Scientist: The target is a 2'-5' RNA ligase from Novosphingobium, possibly just one domain of it: MTTARAPFLVLATLPAPLQARLDALRRAHYPVEHNRSPAHLTLFHAVPGMVAAELADLLAMLTGSMPPPRARFGGVVDLGSGTGVGVASPELADLRETIAERFHGLLSGGDAVPPRFHVTVQNKVERPRARALQRDLPVLWQPCDAQIPGIAIHRVVDGQWQPAGSWRFRGR

The starting design is an 82-residue minibinder: GKEELRRQIAEVERKMTVVEKAEAANYAERKKVDAENVATGGGSPEIAEKQKTLRTIKRKLLREYYILLDELIKLQAELAAA

Backbone model:
């Protein structure tokens, strides 16, 4: 698939100290042979490539009009064969649903419904190993509050993330 | 054979380009009509009908795009296995 048709991965960006903490946890628990990205907070896994201009325009407008969403990073999300650190943010959820409504009918799979926000720190492990981390995570991860600095998008080409834009929240 | 699969892939890609261009044009027109709505204070039944028509066209373009994308993925998998 060419870059022009590759779907967009849409991420909330993370403050650098939090990114580093989550990356460390991911390095410790995500099998190295499958761990191909930094820790990340996904808003949409696959927005169709054909709406590139509309997506960019919408993200620029939203980030320009609102302050960084507040979020709490804590709790355990069971991913079946993996584990995530939970993310609670009513403001980010409202933002995500504004984007989802603009592209209603264009989103498929898990993107078509409101997600449980999380940052994956482990996946592609056997169920008992996933359960072990889920039991231990409340001790391993001290919950914290942070502001979401921005939104970034990537085209996903053959499993590789190609940067396609980023916007910082600048509103009030 | 591989040559026939490549021809089929090229034809699907051509059709996808047509849909992509049509969606870009639809978006440009939706922006224009939305700006007209703001400039006239909103509430115009004529502008609302234009907006509805353009959204209906967008949905049709989306459905066509997914059909073509699904076909492209199948053909690419067949070519890789050939």
């Amino acid at each position: 698939m060419t870059t022009a048709r590759a779907p967009f991965l849409v991420l909330a960006t993370l403050p650098a100290p939090l990114q580093a903490r989550l990356d460390a946890l991911r390095r410790a628990h995500y099998p190295v042979e499958h761990n191909r990205s930094p820790a990340h907070l996904t808003l949409f896994h696959a927005v169709p490539g054909m709406v590139a201009a509309e997506l960019a325009d919408l993200l620029a407008m939203l980030t320009g009009s609102m302050p960084p969403p507040r979020a709490r990073f804590g709790g355990v999300v069971d991913l079946g064969s993996g584990t995530g650190v939970g993310v609670a943010s009513p403001e980010l959820a409202d933002l995500r649903e504004t984007i989802a409504e603009r592209f209603h009918g264009l989103l498929s799979g898990g993107d078509a419904v409101p997600p449980r926000f999380h940052v994956t720190v482990q996946n592609k492990v056997e169920r008992p190993r996933a359960r072990a981390l889920q039991r231990d995570l409340p001790v391993l991860w001290q919950p914290c509050d942070a502001q979401i600095p921005g939104i970034a998008i990537h085209r996903v080409v053959d499993g590789q993330w190609q940067p396609a834009g980023s916007w910082r929240f600048r509103g009030r | 054979g591989k040559e026939e699969l490549r021809r089929q892939i090229a034809e699907v890609e051509r059709k996808m380009t047509v849909v992509e261009k049509a969606e870009a044009a639809n978006y440009a027109e939706r922006k224009k009509v939305d700006a007209e709505n703001v400039a006239t204070g909103g509430g115009s039944p004529e502008i609302a009908e234009k907006q509805k028509t353009l959204r209906t066209i967008k949905r049709k373009l989306l459905r066509e795009y997914y059909i073509l994308l699904d076909e492209l993925i199948k053909l690419q998998a067949e070519l890789a296995a050939a």

What does the site look like?

Colleague: The target's helices contribute Arg5, Ala53, Glu54, Asp57 and the stretch from Glu101 to Leu106. Its loops contribute Met1, Pro48, Met50, Val51, Leu107 and Ser108. All structures and binding effects here are computed, not measured. The starting design cannot be placed reliably on the target. It is our first reference, meaning the best design so far, on which each variant is built.

Scientist: Is the variant with binder Glu20 to Ile and Gln76 to Leu an improvement over the reference?

Colleague: No, it's a predicted step backward. A polar side chain on each binder helix turns hydrophobic, giving up hydrogen bonding. Neither design has a dependable placement, so contacts cannot explain the drop.

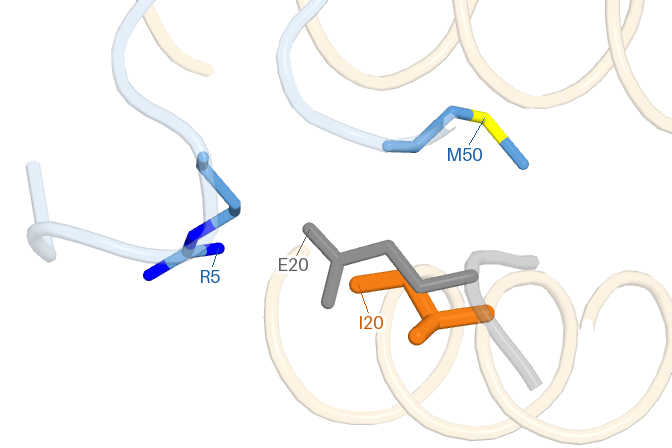
Binder Glu20 to Ile with target Arg5 and Met50, showing the old side chain in gray, the new in orange and target residues in blue. Here and below, any dashes link polar atoms that lie close in one sampled model; the text goes by what most predictions agree on, which may be fewer bonds.

Scientist: Do Tyr27 to Trp and Tyr66 to Phe improve affinity?

Colleague: No, predicted affinity drops. The ring at 27, on the first helix, grows, and the ring at 66, on the second, loses its hydroxyl. What either touches is uncertain.

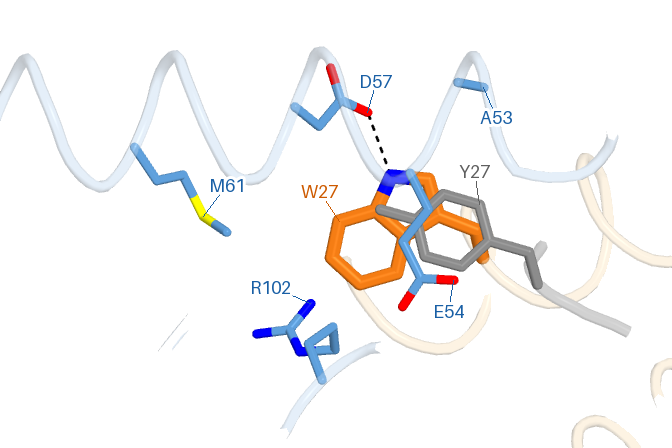
Binder Tyr27 to Trp with target Ala53, Glu54, Asp57, Met61 and Arg102.

Scientist: How do Thr17 to Tyr and Leu61 to Met change binding?

Colleague: They erode it in the prediction. The first helix gains a bulky aromatic and the second a more flexible hydrophobic chain, but no clear binding arrangement emerges.

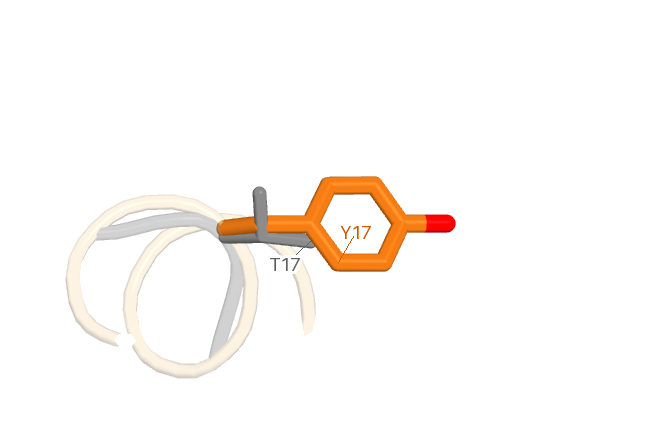
Binder Thr17 to Tyr, with the old binder laid onto the new pose and no target residue near enough to draw.

Scientist: What follows from Glu23 to Leu with Arg30 to Lys?

Colleague: Decline, as modelled. The first helix loses a negative charge at 23 and keeps a positive one at 30. With the docking unresolved, the cause is unknown.

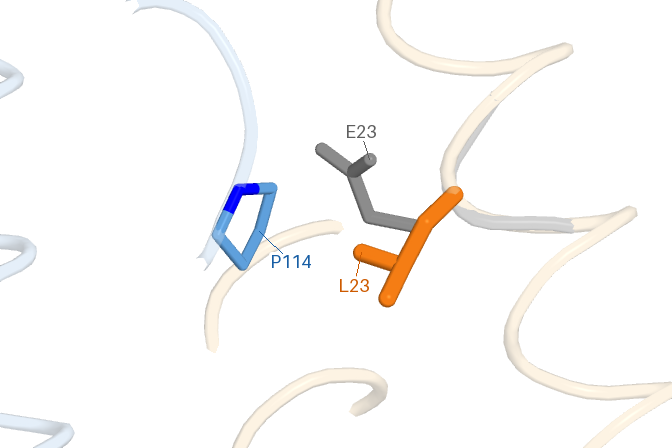
Binder Glu23 to Leu with target Pro114, the old binder laid onto the new pose.

Scientist: Would Glu20 to Gln and Gln76 to Phe be worth keeping?

Colleague: No, computed binding declines. Gln keeps the shape of Glu without its charge, while Phe replaces an amide with a nonpolar ring. Neither has a partner I can name with confidence.

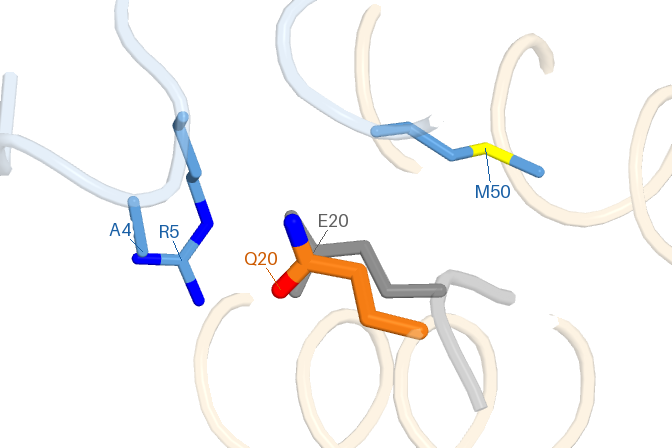
Binder Glu20 to Gln with target Ala4, Arg5 and Met50.

Scientist: Does Glu20 to Met with Arg30 to Lys beat the reference?

Colleague: No, it's predicted to be worse, again without a settled position on the target. Ile, Gln and Met at 20 have all fared badly. That may point to a role for the negative charge, though each came with another substitution.

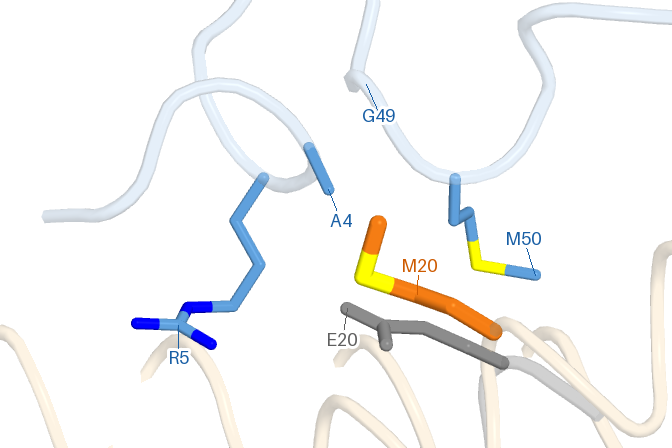
Binder Glu20 to Met with target Ala4, Arg5, Gly49 and Met50.

Scientist: Can you tell me whether Glu23 to Asp and Tyr27 to Lys raise affinity?

Colleague: No, it's expected to fall. The acid shortens, and a helical turn away an aromatic ring becomes a flexible, positive chain. Asp generally suits helices less than Glu, but I have no trustworthy contacts to show what matters here.

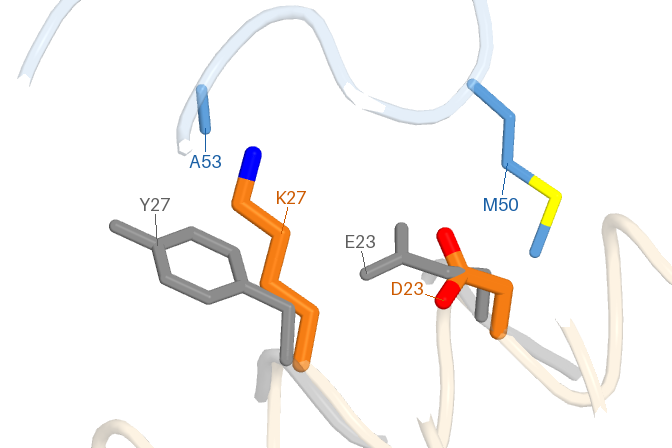
Binder Tyr27 to Lys and Glu23 to Asp with target Met50 and Ala53, the old binder laid onto the new pose.

Scientist: Briefly, what do Lys31 to Leu and Leu61 to Gln do to binding?

Colleague: They weaken predicted binding. The first helix trades a charge for a hydrophobic group, and the second trades a hydrophobic group for an amide. The interface remains undefined.

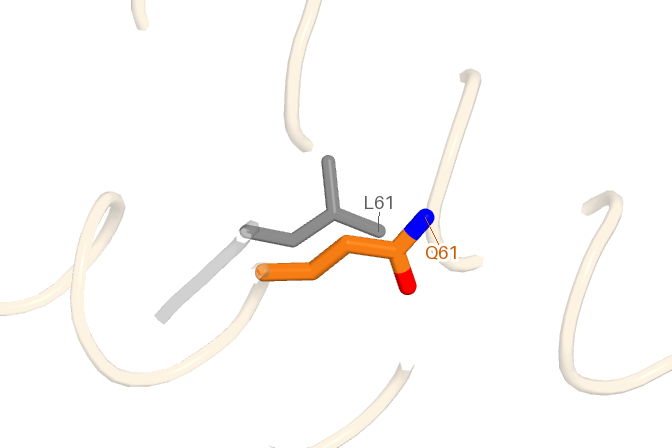
Binder Leu61 to Gln, with no target residue near enough to draw.

Scientist: Give me a verdict on Glu23 to Leu with Leu69 to Phe.

Colleague: Decline, by prediction. Both helices gain nonpolar surface, which generally helps only if it fits against something. No reliable fit appears.

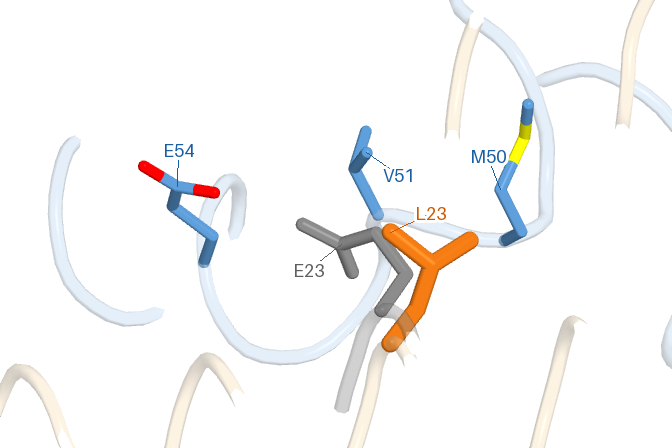
Binder Glu23 to Leu with target Met50, Val51 and Glu54.

Scientist: If Tyr27 to Phe and Tyr66 to Phe were adopted, would they be worth keeping?

Colleague: No, modelled binding declines. Both rings stay and both hydroxyls go. The placement is too uncertain to say whether a hydrogen bond is lost.

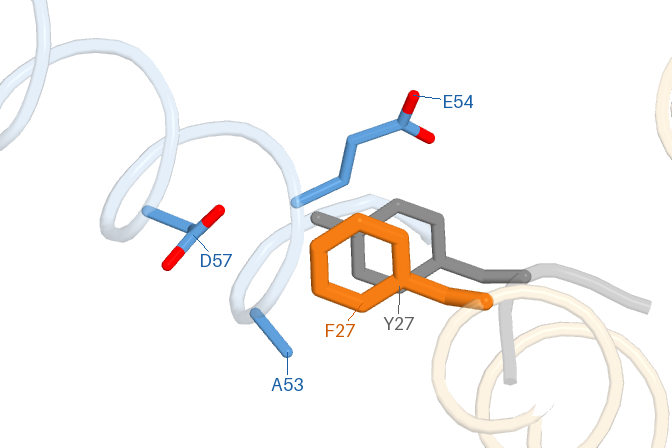
Binder Tyr27 to Phe with target Ala53, Glu54 and Asp57.

Scientist: Is Arg30 to Leu with Tyr66 to Phe an improvement?

Colleague: No, it's predicted to be on par. A positive charge and a hydroxyl disappear, but a tie between two poorly placed designs says little about either group's value.

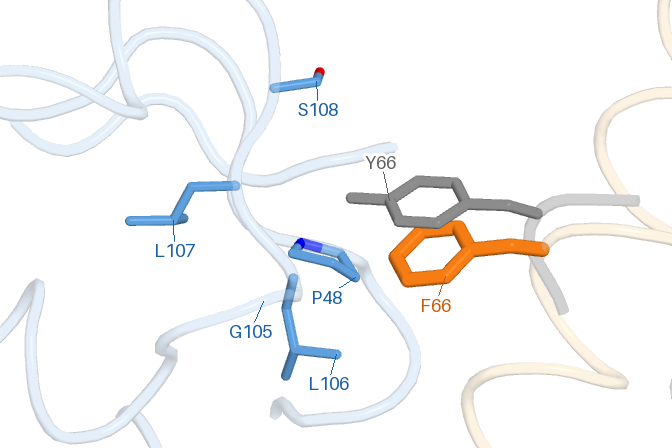
Binder Tyr66 to Phe with target Pro48, Gly105, Leu106, Leu107 and Ser108.

Scientist: Does affinity improve with Glu23 to His and Arg30 to Lys?

Colleague: No, computed affinity is about steady. A mostly neutral ring replaces the acid, position 30 stays positive, and the docking is still unclear. The starting design remains the reference.

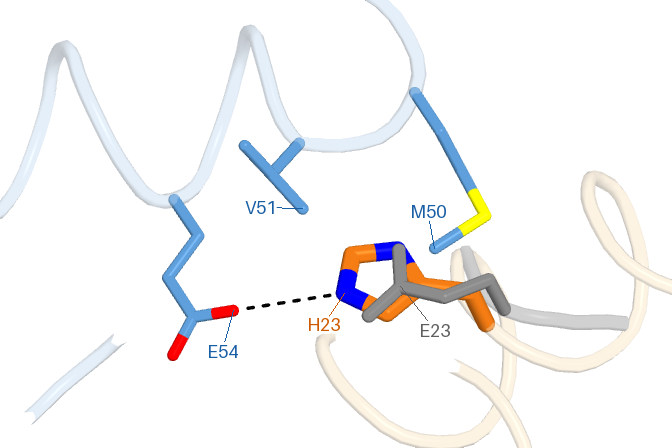
Binder Glu23 to His with target Met50, Val51 and Glu54.

Scientist: How do Arg59 to Asn and Gln76 to Glu change binding?

Colleague: They boost predicted binding, and this variant becomes the reference. Both sit on the second helix, and the binder now has a credible pose. Its Glu76 hydrogen-bonds to the backbone of target Met1, while its Asn59 only grazes target His104. A carboxylate is a good hydrogen-bond acceptor, so Glu76 may anchor that end of the helix. Removing the long, positive Arg could also help, and the two effects cannot be separated.

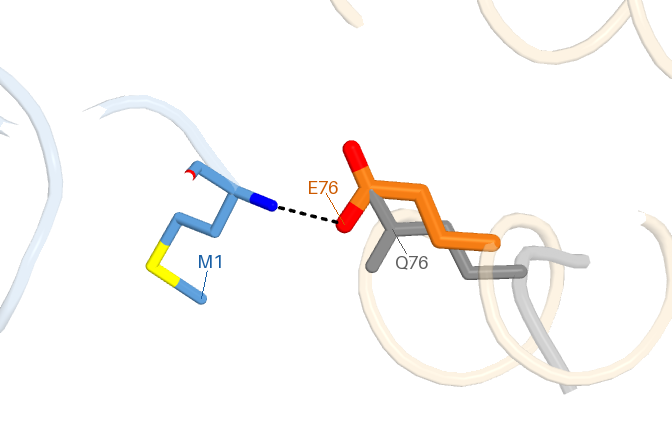
Binder Gln76 to Glu with target Met1.

Scientist: On that reference, what is your a verdict on Tyr27 to Phe with Arg30 to Ser?

Colleague: Decline, and a large one in the prediction. In the reference, binder Tyr27 rests against target Ala53 and Glu54 and hydrogen-bonds to target Asp57, while binder Arg30 forms a salt bridge with target Glu54. Phe has no hydroxyl, Ser is short and uncharged, and the variant no longer docks convincingly. Losing either polar link to this acidic patch, or both, could be responsible. The reference stands.

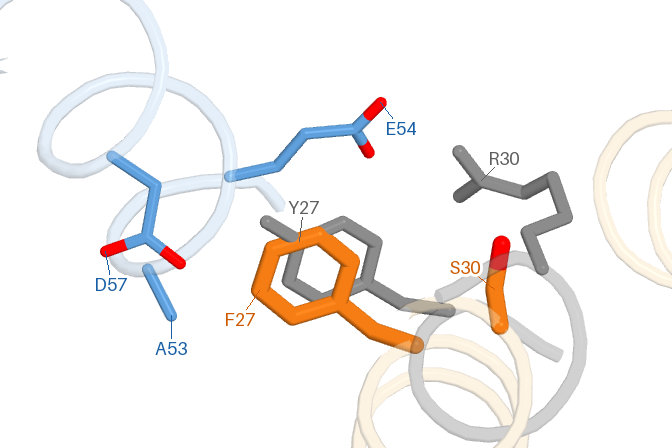
Binder Tyr27 to Phe and Arg30 to Ser with target Ala53, Glu54 and Asp57.

Scientist: Would Tyr27 to Phe with Leu62 to His be worth keeping?

Colleague: Yes, predicted binding improves greatly, making this the reference. Binder Phe27 gives up the hydrogen bond but lies against target Ala53, Glu54 and Asp57. On the second helix, binder Leu62 touched target Met50, Val51 and Leu106, whereas His62 sits against target Gly105 and Leu106. A flat ring may suit the backbone that glycine leaves exposed.

Elsewhere, the backbone of binder Glu13 gains a hydrogen bond to target Arg5. Binder Arg30 and Lys58 also come near target Arg102, a meeting of like charges that is apparently tolerated. Neither substitution is tested alone, so neither gets sole credit. Still, the hydroxyl at 27 is dispensable here, which suggests that losing Arg30 contributed to the previous variant's fall.

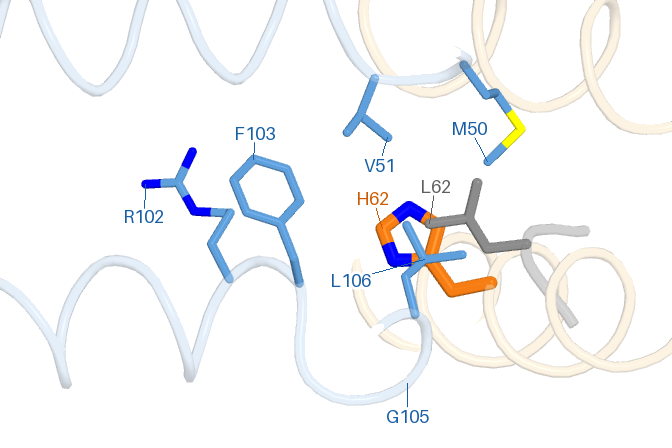
Binder Leu62 to His with target Met50, Val51, Arg102, Phe103, Gly105 and Leu106.

Scientist: Which design is best overall?

Colleague: That one, which carries Tyr27 to Phe, Arg59 to Asn, Leu62 to His and Gln76 to Glu. It has a confidently modelled interface and is predicted to bind far better than the start. Its sequence is: GKEELRRQIAEVERKMTVVEKAEAANFAERKKVDAENVATGGGSPEIAEKQKTLRTIKNKLHREYYILLDELIKLEAELAAA

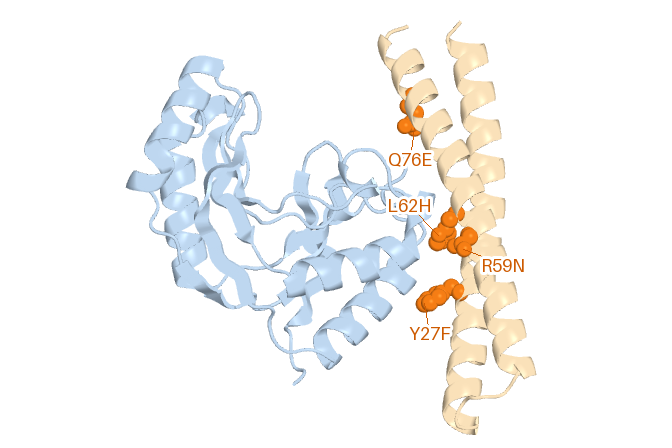
The whole final complex, with the target pale blue, the binder pale orange and side chains that differ from the start as orange spheres.

Scientist: So what does this target want from a binder?

Colleague: On the binder's first helix, the predictions favor complementary charges around an aromatic ring. Acids at 13 and 20 form salt bridges with target Arg5, which binder Met16 also packs against and binder Thr17 hydrogen-bonds to. Positive side chains at 30 and 31 pair with target Glu54 and Asp57 respectively, beside the binder's Phe27.

On the second helix, they favor rings and hydrophobic side chains. Binder His62, Tyr65 and Tyr66 gather around target Leu106, with Tyr65 also covering target Met50. Binder Leu69 meets target Met1 and Pro48, and binder Ile73 meets that same Met1. An acid at 76 hydrogen-bonds to the Met1 backbone, and binder Lys58 does likewise with the backbone of target Arg102.

The predictions argue against removing the charges at 20, 30 or 31, putting Trp or Lys at 27, or making 76 hydrophobic. Those cautions are tentative, because every substitution came paired and most variants lacked a reliable pose. Replacing Arg30 with Leu, for instance, made little difference before the binder had one. Like charges also remain close together, with binder Glu23 near target Glu54 and binder Arg30 and Lys58 near target Arg102, so adding more of the same charge there looks unwise.